# Mutating a minibinder against ester cyclase

A tyrosine projects from a helix of the target, ester cyclase, and side chains from several helices of an 89-residue minibinder gather around it. Nearby strands extend the site with a largely nonpolar surface.

Target sequence: MGHEKVIELYRRKMTPELYNQIRQEWKTHSIAEDNRDIPGLMSTLTDDCVYEMVQTGHKWHGKAGATQFYTELLTAFPDIHFDLQYIVIGPQGVYEEAHVTGTHQGEWLGNPPTGNPIEFNVTILFPWDMEKQKFQGERIFFDAPEMLSR

Starting binder: MFEEFKRLMEEGDESPEEKVKRFKKKLRKRSRAALLSQLDILGKEAQESLSEEERKKVEELKEEAAEKYAEFTVKMFLKELEEYLKENR

Computed backbone of the complex, before any changes:
């Protein structure tokens, strides 16, 4: 079961066409995020997408789950900003490193707002679905413990 | 990546050819390492169920994928550089 998925992932070949396709979908996603455009964000995702906080294993399933993730994030940190530091566009999807700033103004994962600035780094992987030509969600690594638990 | 290269061209007293060579080497190393990390993260759960023989094969595929990706990124950089030089001559 698992080794077939790993083999498929690792044997993918990159072409200029695939590179441009993944890059363009990521740009659409990024622009939608900057504009707080949740329907635009959903347009880049598969119906069965998963957002996962990798360090805890917490998951948001499907577009309904992804919508919940962004609604909660943007409510908790209305001024959140992701400053892109590094990006890799591979045939498996996008690897992104970003510096994050914002203000903790709402409840996040059971933690009441502190009113304090937040500042941390994040690593985000966007797995690519070769058949559906969309992202399968995000796998997210936060380097701030308060972002991971109550 | 190309914006980072343009900033490099404005700094220091290396020749343009030396700057290109150094950036290609940096880009290759960074791209290879980042893809290896991506493959490890995406494949972590599936790899836990592999036999020793399956793991060895997967490791070979991982290294091959990272190398091919690094070659691809350098190729795309050179293509973008060529287009840039044509537009600015």
């Amino acid at each position: 079961m698992g080794h077939e998925k790993v083999i498929e992932l690792y044997r993918r070949k990159m072409t200029p066409e695939l590179y441009n396709q993944i890059r363009q979908e990521w740009k659409t996603h990024s622009i939608a995020e900057d504009n707080r455009d949740i329907p635009g964000l959903m347009s880049t995702l598969t119906d069965d997408c998963v957002y996962e906080m990798v360090q805890t294993g917490h998951k948001w399933h499907g577009k309904a789950g992804a919508t919940q993730f962004y609604t909660e994030l943007l409510t908790a940190f209305p001024d959140i900003h992701f400053d892109l530091q590094y990006i890799v566009i591979g045939p498996q999807g996008v690897y992104e490193e970003a510096h994050v700033t914002g203000t903790h103004q709402g409840e996040w994962l059971g933690n009441p707002p502190t009113g304090n600035p937040i500042e941390f780094n994040v690593t985000i992987l966007f797995p690519w679905d070769m058949e559906k030509q969309k992202f399968q969600g995000e796998r997210i690594f936060f380097d701030a413990p308060e972002m991971l638990s109550r | 990546m190309f914006e980072e290269f343009k900033r490099l061209m404005e700094e220091g007293d290396e020749s343009p050819e030396e700057k290109v060579k150094r950036f290609k080497k940096k880009l290759r190393k960074r791209s290879r390492a980042a893809l290896l990390s991506q493959l490890d993260i995406l494949g972590k759960e599936a790899q836990e169920s592999l036999s020793e023989e399956e793991r060895k094969k997967v490791e070979e595929l991982k290294e091959e994928a990272a190398e091919k990706y690094a070659e691809f990124t350098v190729k795309m950089f050179l293509k973008e550089l060529e287009e840039y030089l044509k537009e600015n001559r």

Every complex here is a predicted structure, and every effect on binding is computed from its interface rather than measured. Each mutant is built on and compared with the template, the best design so far. Mutations are always in the binder.

## 1. S31V

Ser31, on binder helix 2, only grazes target Tyr86. Against the template, the S31V mutant is predicted to bind far tighter. Val31 rests on target Val88, as does binder Leu35, suggesting that this strand prefers a nonpolar neighbor to a hydroxyl. The mutant becomes the template.

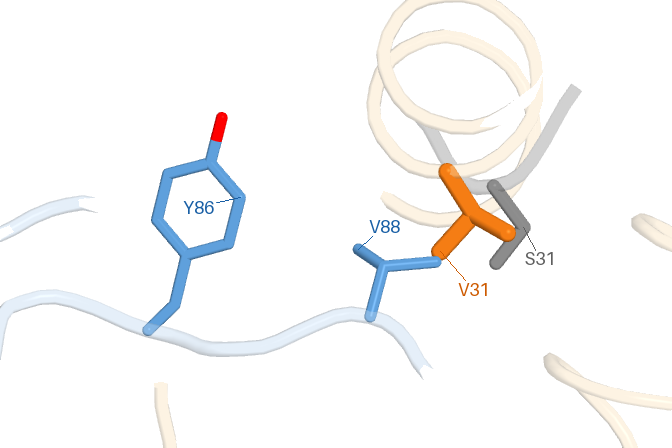
S31V, with the old side chain in gray, the new one in orange, and target Tyr86 and Val88 in blue. Dashes in these pictures mark polar contacts in a single prediction; a bond that most other predictions lack is treated as absent in the text.

## 2. A65Q

Ala65, on helix 4, lies just within reach of target Tyr10. The modelled complex bearing A65Q is much looser. Gln65 presses on Tyr10, while binder Gln38 switches its hydrogen bond from the backbone of target Tyr95 to that of Gly93. Glutamine may be too bulky here. The template stands.

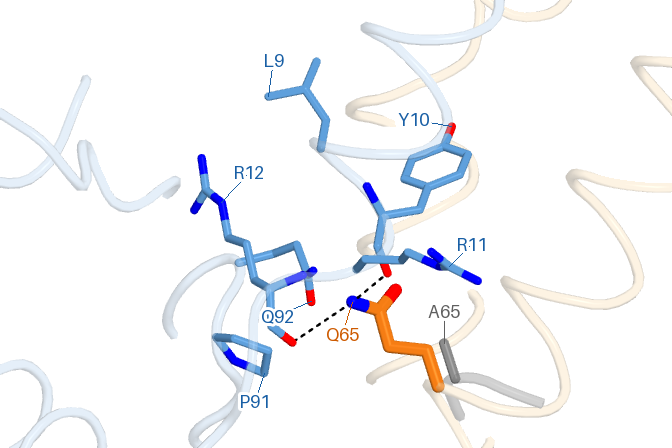
A65Q beside target Tyr10, Pro91 and Gln92.

## 3. V31Y

Val31 sits against target Val88. In a word, the prediction for V31Y is better. Tyr31 keeps the same partner, so the contacts do not explain the gain, though a ring may cover more surface. Tyr31 is carried forward.

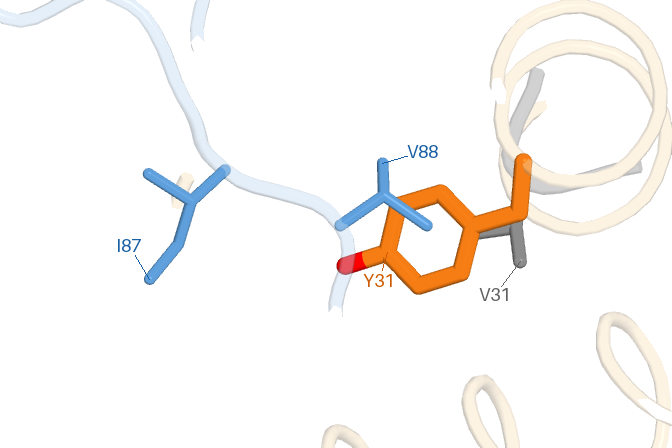
V31Y with target Ile87 and Val88.

## 4. A34M, D40E, K62M

Ala34 touches target Val88 and Tyr95; Asp40 skims target Tyr10, and Lys62 leans on it. Together, the mutations boost predicted affinity. The binder shifts, and Met34 reaches target Gln92, Gly93, Tyr95 and Leu125. Met62 stays on Tyr10, while Glu40 has no lasting partner. Methionine plausibly fills space over the strands, but its share is not isolated. All three mutations join the template.

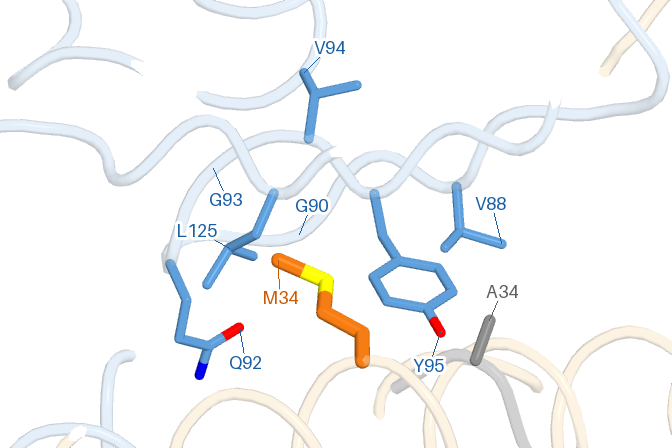
A34M among target Gln92, Gly93, Tyr95 and Leu125.

## 5. I41G

Ile41, on helix 2, contacts target Val54 and Arg139. Mutant and template are expected to bind about equally. Gly41 hardly reaches Arg139, and binder Glu45 loses both its salt bridge to that residue and an unfavorable approach to target Glu52. These changes may cancel. The template keeps Ile41.

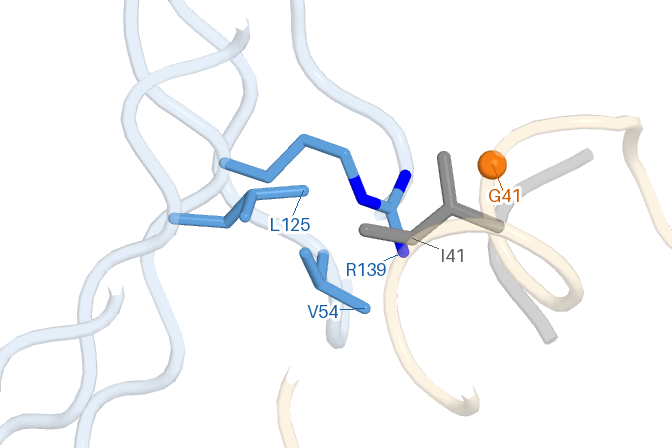
I41G near target Val54, Leu125 and Arg139.

## 6. Q38I, L39F, I41G, Y69N

Gln38 touches target Leu9, Gln92 and Leu125; Leu39 meets target Val6; Ile41 meets target Val54 and Arg139. Tyr69 lies on target Met14, Pro91 and Gln92, hydrogen-bonding to Gln92 and the backbone of Tyr10 and Arg12. With all four mutations, the complex is predicted to be tighter.

Ile38 nestles among target Val6, Tyr10, Gln92 and Leu125, and Asn69 keeps a hydrogen bond to Gln92. Phe39 and Gly41 make little contact, but binder Ser37 now touches target Leu125 and hydrogen-bonds to Arg139. Burying isoleucine instead of an amide may help, though no mutation can claim the credit alone. This is the new template.

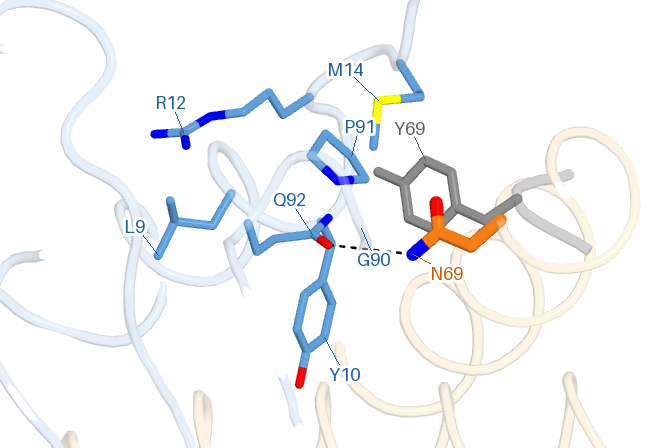
Y69N with target Tyr10, Met14, Pro91 and Gln92.

## 7. R30I, L42H, F72S

Arg30 lies along target Tyr86 and Val88; Leu42 covers target Gly2, His3 and Val6; Phe72 spans target Met14, Thr15, Pro16 and Tyr19. The computed verdict is far worse. The binder moves and Ile30 adds target Tyr95, but His42 has no stable contact and Ser72 only brushes Met14. Losing hydrophobic cover at both patches is the likely cost. None is kept.

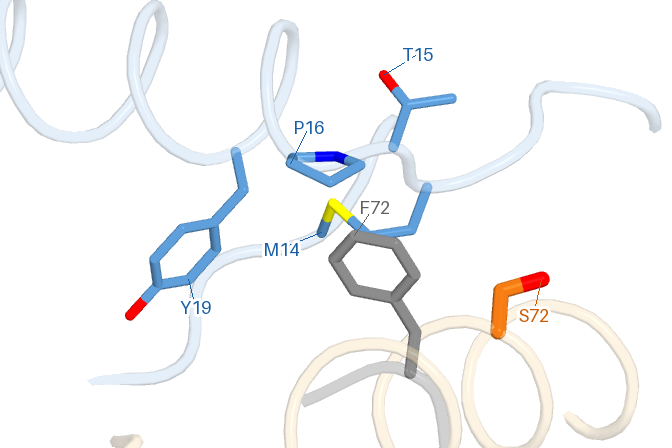
F72S facing target Met14, Thr15, Pro16 and Tyr19.

## 8. E54N

Glu54, on helix 4, rests against target His3. The mutation leaves predicted affinity about the same. Asn54 adds a hydrogen bond to His3, which perhaps only replaces one to water. The template is unchanged.

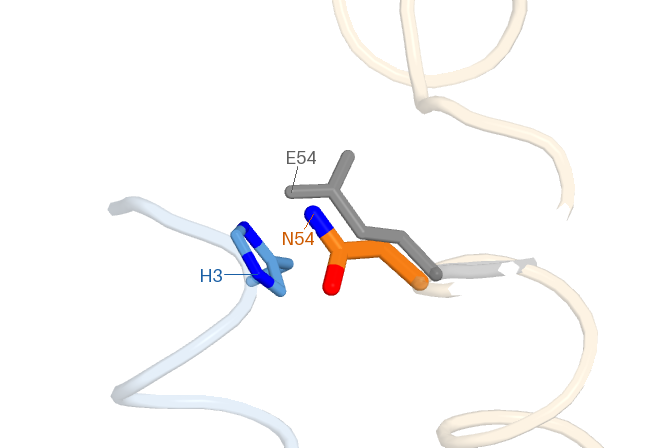
E54N next to target His3.

## 9. L35I, I38L, E40D, N69T

Leu35 and Ile38 both touch target Tyr10 and Gln92, Glu40 grazes target Arg139, and Asn69 hydrogen-bonds to Gln92. Versus the template, predicted binding is far weaker. Ile35 loses Gln92, Leu38 trades target Val6 and Tyr10 for Leu9 and Pro127, and Thr69 swaps the hydrogen bond for contact with target Pro91. A salt bridge from Asp40 to Arg139 apparently cannot offset the altered fit. The mutant is dropped.

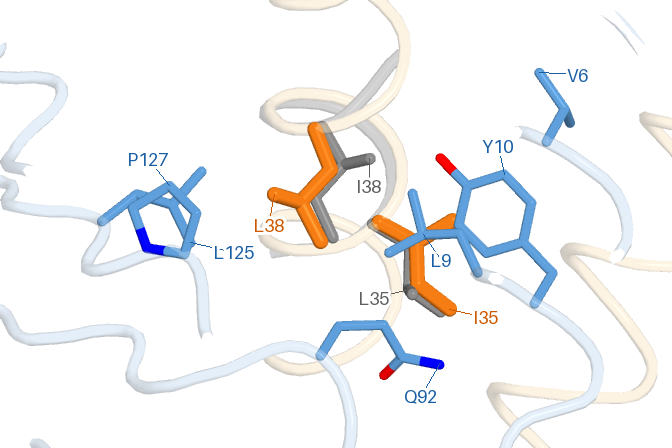
I38L and L35I amid target Val6, Leu9, Tyr10, Gln92 and Pro127.

## 10. A33S, L35D, E54V

Ala33 meets target Tyr95, Leu35 target Tyr10 and Gln92, and Glu54 target His3. The modelled complex is looser than the template's. These partners persist, except that Asp35 loses Gln92. Partly burying a carboxylate against Tyr10 is one plausible penalty. The template stays.

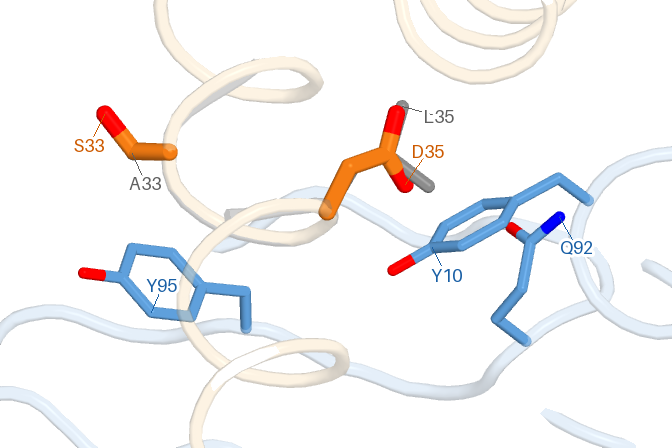
L35D and A33S with target Tyr10, Gln92 and Tyr95.

## 11. I38W, F39I, L50S, F72L

Ile38 contacts target Val6 and Tyr10, which Phe39 only skims. Leu50, in a loop, touches target His3, and Phe72 covers the target patch around Pro16. In short, the prediction is much worse. Trp38 leaves Val6 and Tyr10 for target Leu9 and Pro127, as Leu38 does, and Leu72 misses target Pro16 and Tyr19. Either loss could outweigh Ile39 settling on Tyr10 and Ser50 hydrogen-bonding to His3. Nothing carries forward.

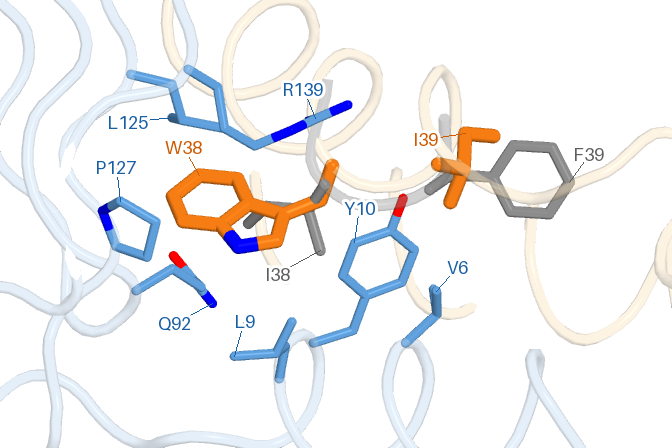
I38W and F39I among target Val6, Leu9, Tyr10 and Pro127.

## 12. R30F, M34S, E40G, F72L

Arg30 and Met34 lie across the target's strands, Glu40 is near target Arg139, and Phe72 is on the Pro16 patch. These mutations sharply compromise predicted affinity. Phe30 exchanges target Tyr86 for Tyr95, and Gly40 remains marginal. Ser34 scarcely reaches target Leu125, and Leu72 slips to target Lys13, so shrinking these two side chains probably leaves gaps. The template holds.

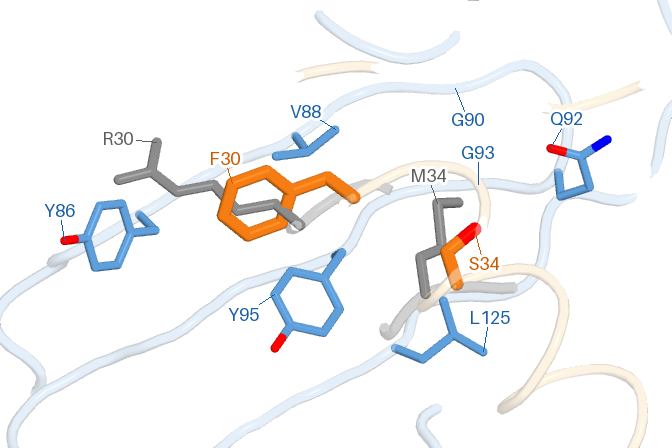
M34S and R30F over target Tyr86, Val88, Tyr95 and Leu125.

## 13. M1Y, L36M, F77A

Met1 touches target Tyr19, Ile87 and Val88; Leu36 and Phe77 brush target Tyr10 and Tyr19, respectively. This mutant is expected to bind far more weakly than the template. Tyr1 hydrogen-bonds to Tyr19 but loses Ile87 and Val88. Met36 stays peripheral, and Ala77 falls out of contact. The lost strand packing may matter, though the contacts hardly explain so large a drop. The mutant is set aside.

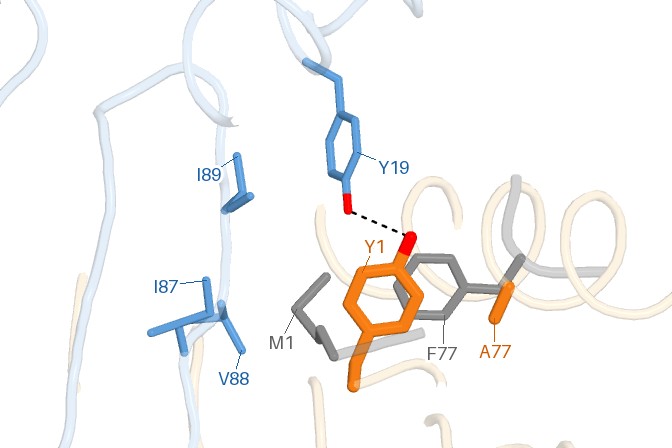
M1Y and F77A near target Tyr19, Ile87 and Val88.

## 14. L50Y

Leu50 leans on target His3. The predicted complex bearing L50Y is about as tight as the template's. Tyr50 keeps His3 and binder Ser49 gains a hydrogen bond to it, while binder Ile38 loses target Val6 and Tyr10, possibly an even trade. Leu50 remains.

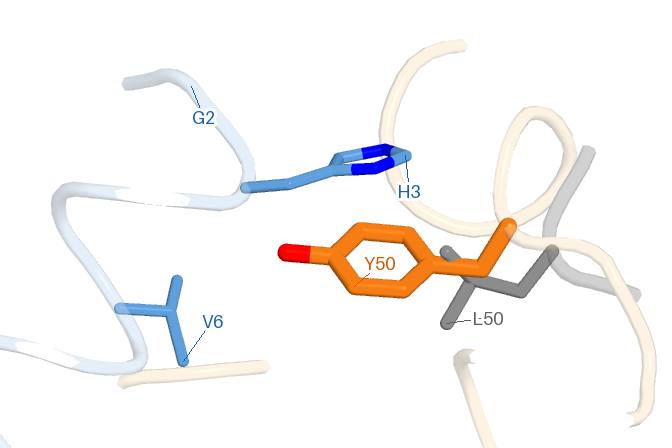
L50Y beside target Gly2, His3 and Val6.

## 15. L27M, G41Q, N69T, M76F

Leu27 and Gly41 graze target Val88 and Arg139, respectively; Asn69 hydrogen-bonds to target Gln92, and Met76 touches target Tyr19. The computed effect, in a word, is neutral. Gln41 settles on Arg139 and Phe76 adds target Pro16, but Thr69 loses the hydrogen bond and Met27 still makes little contact. Gains seem to balance losses, and the template stands.

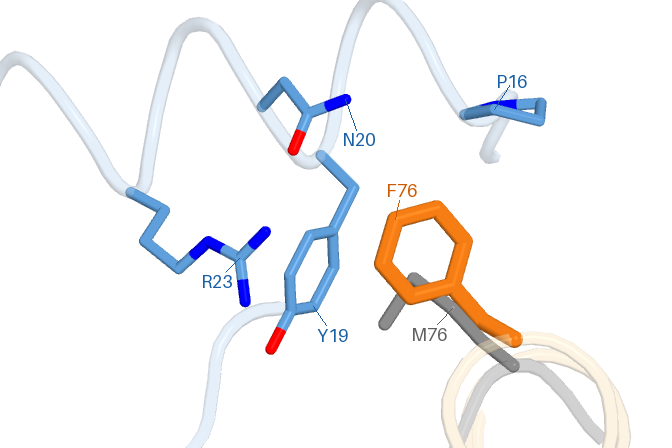
M76F with target Pro16 and Tyr19.

## 16. V58I

Val58, on helix 4, contacts target His3 and Ile7. The mutation spares predicted affinity without raising it. Ile58 has the same partners, so its extra carbon appears to add little. Val58 is retained.

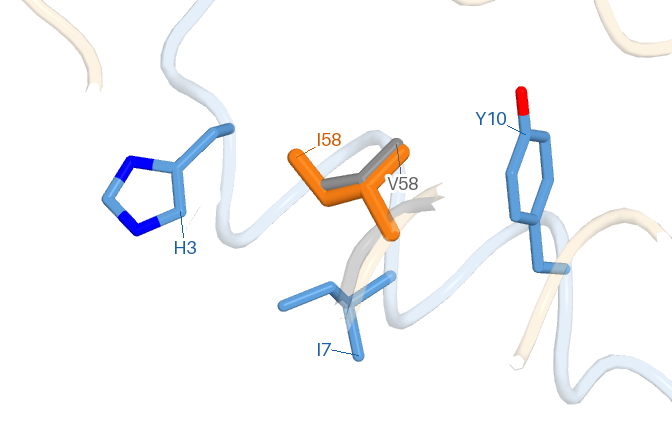
V58I by target His3, Ile7 and Tyr10.

## 17. A33W, F72Y, F77L

Ala33 touches target Tyr95, Phe72 covers the Pro16 patch, and Phe77 skims target Tyr19. The mutant complex is predicted to be looser. Trp33 spreads onto target Thr123, Leu125 and Phe141, but Tyr72 loses Pro16 and Tyr19, and Leu77 has no consistent partner. The added hydroxyl may displace the ring, or tryptophan may disturb the seating of helix 2. None is adopted.

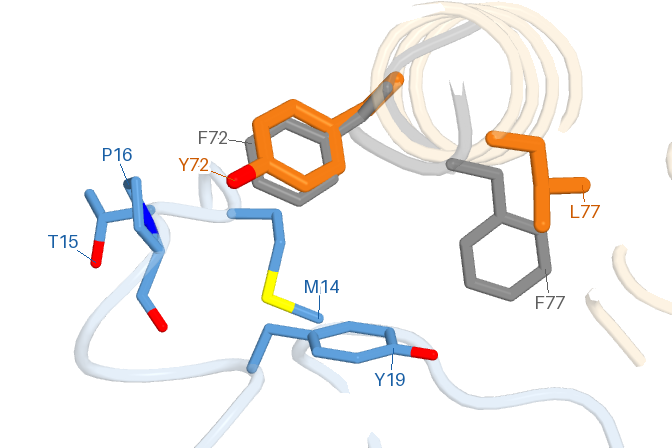
F72Y and F77L facing target Met14, Thr15, Pro16 and Tyr19.

## The final template and what the target wants

Mutant 6 is the best design, predicted to bind far better than the start. It carries S31Y, A34M, Q38I, L39F, D40E, I41G, K62M and Y69N.

Final binder: MFEEFKRLMEEGDESPEEKVKRFKKKLRKRYRAMLLSIFEGLGKEAQESLSEEERKKVEELMEEAAEKNAEFTVKMFLKELEEYLKENR

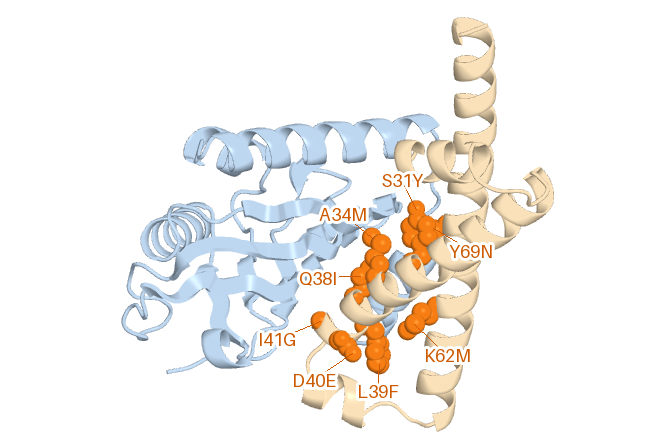
The final complex, with the target pale blue, the binder pale orange and side chains that differ from the start as orange spheres.

The predictions favor a nonpolar collar around target Tyr10, formed by binder Leu35, Ile38, Leu61, Met62 and a small Ala65. On the strands, they favor tyrosine over valine over serine at binder position 31, against target Val88, and a long, flexible Met34 reaching target Tyr95 and Leu125. Binder Phe72 covers target Pro16 and Tyr19, while binder Met1 and Leu42 supply hydrophobic contacts at the edges. Binder Ser37 and Asn69 add hydrogen bonds to target Arg139 and Gln92, respectively.

Binder positions 41, 50, 54 and 58 tolerate the single mutations tried, whereas glutamine at 65 is strongly disfavored. Less certainly, since the evidence comes from combined mutations, the predictions disfavor a negative charge at 35, a short polar residue at 34, leucine or tryptophan at 38, and replacing Phe72. Overall, they favor well-fitted nonpolar packing over extra polar contacts at the rim.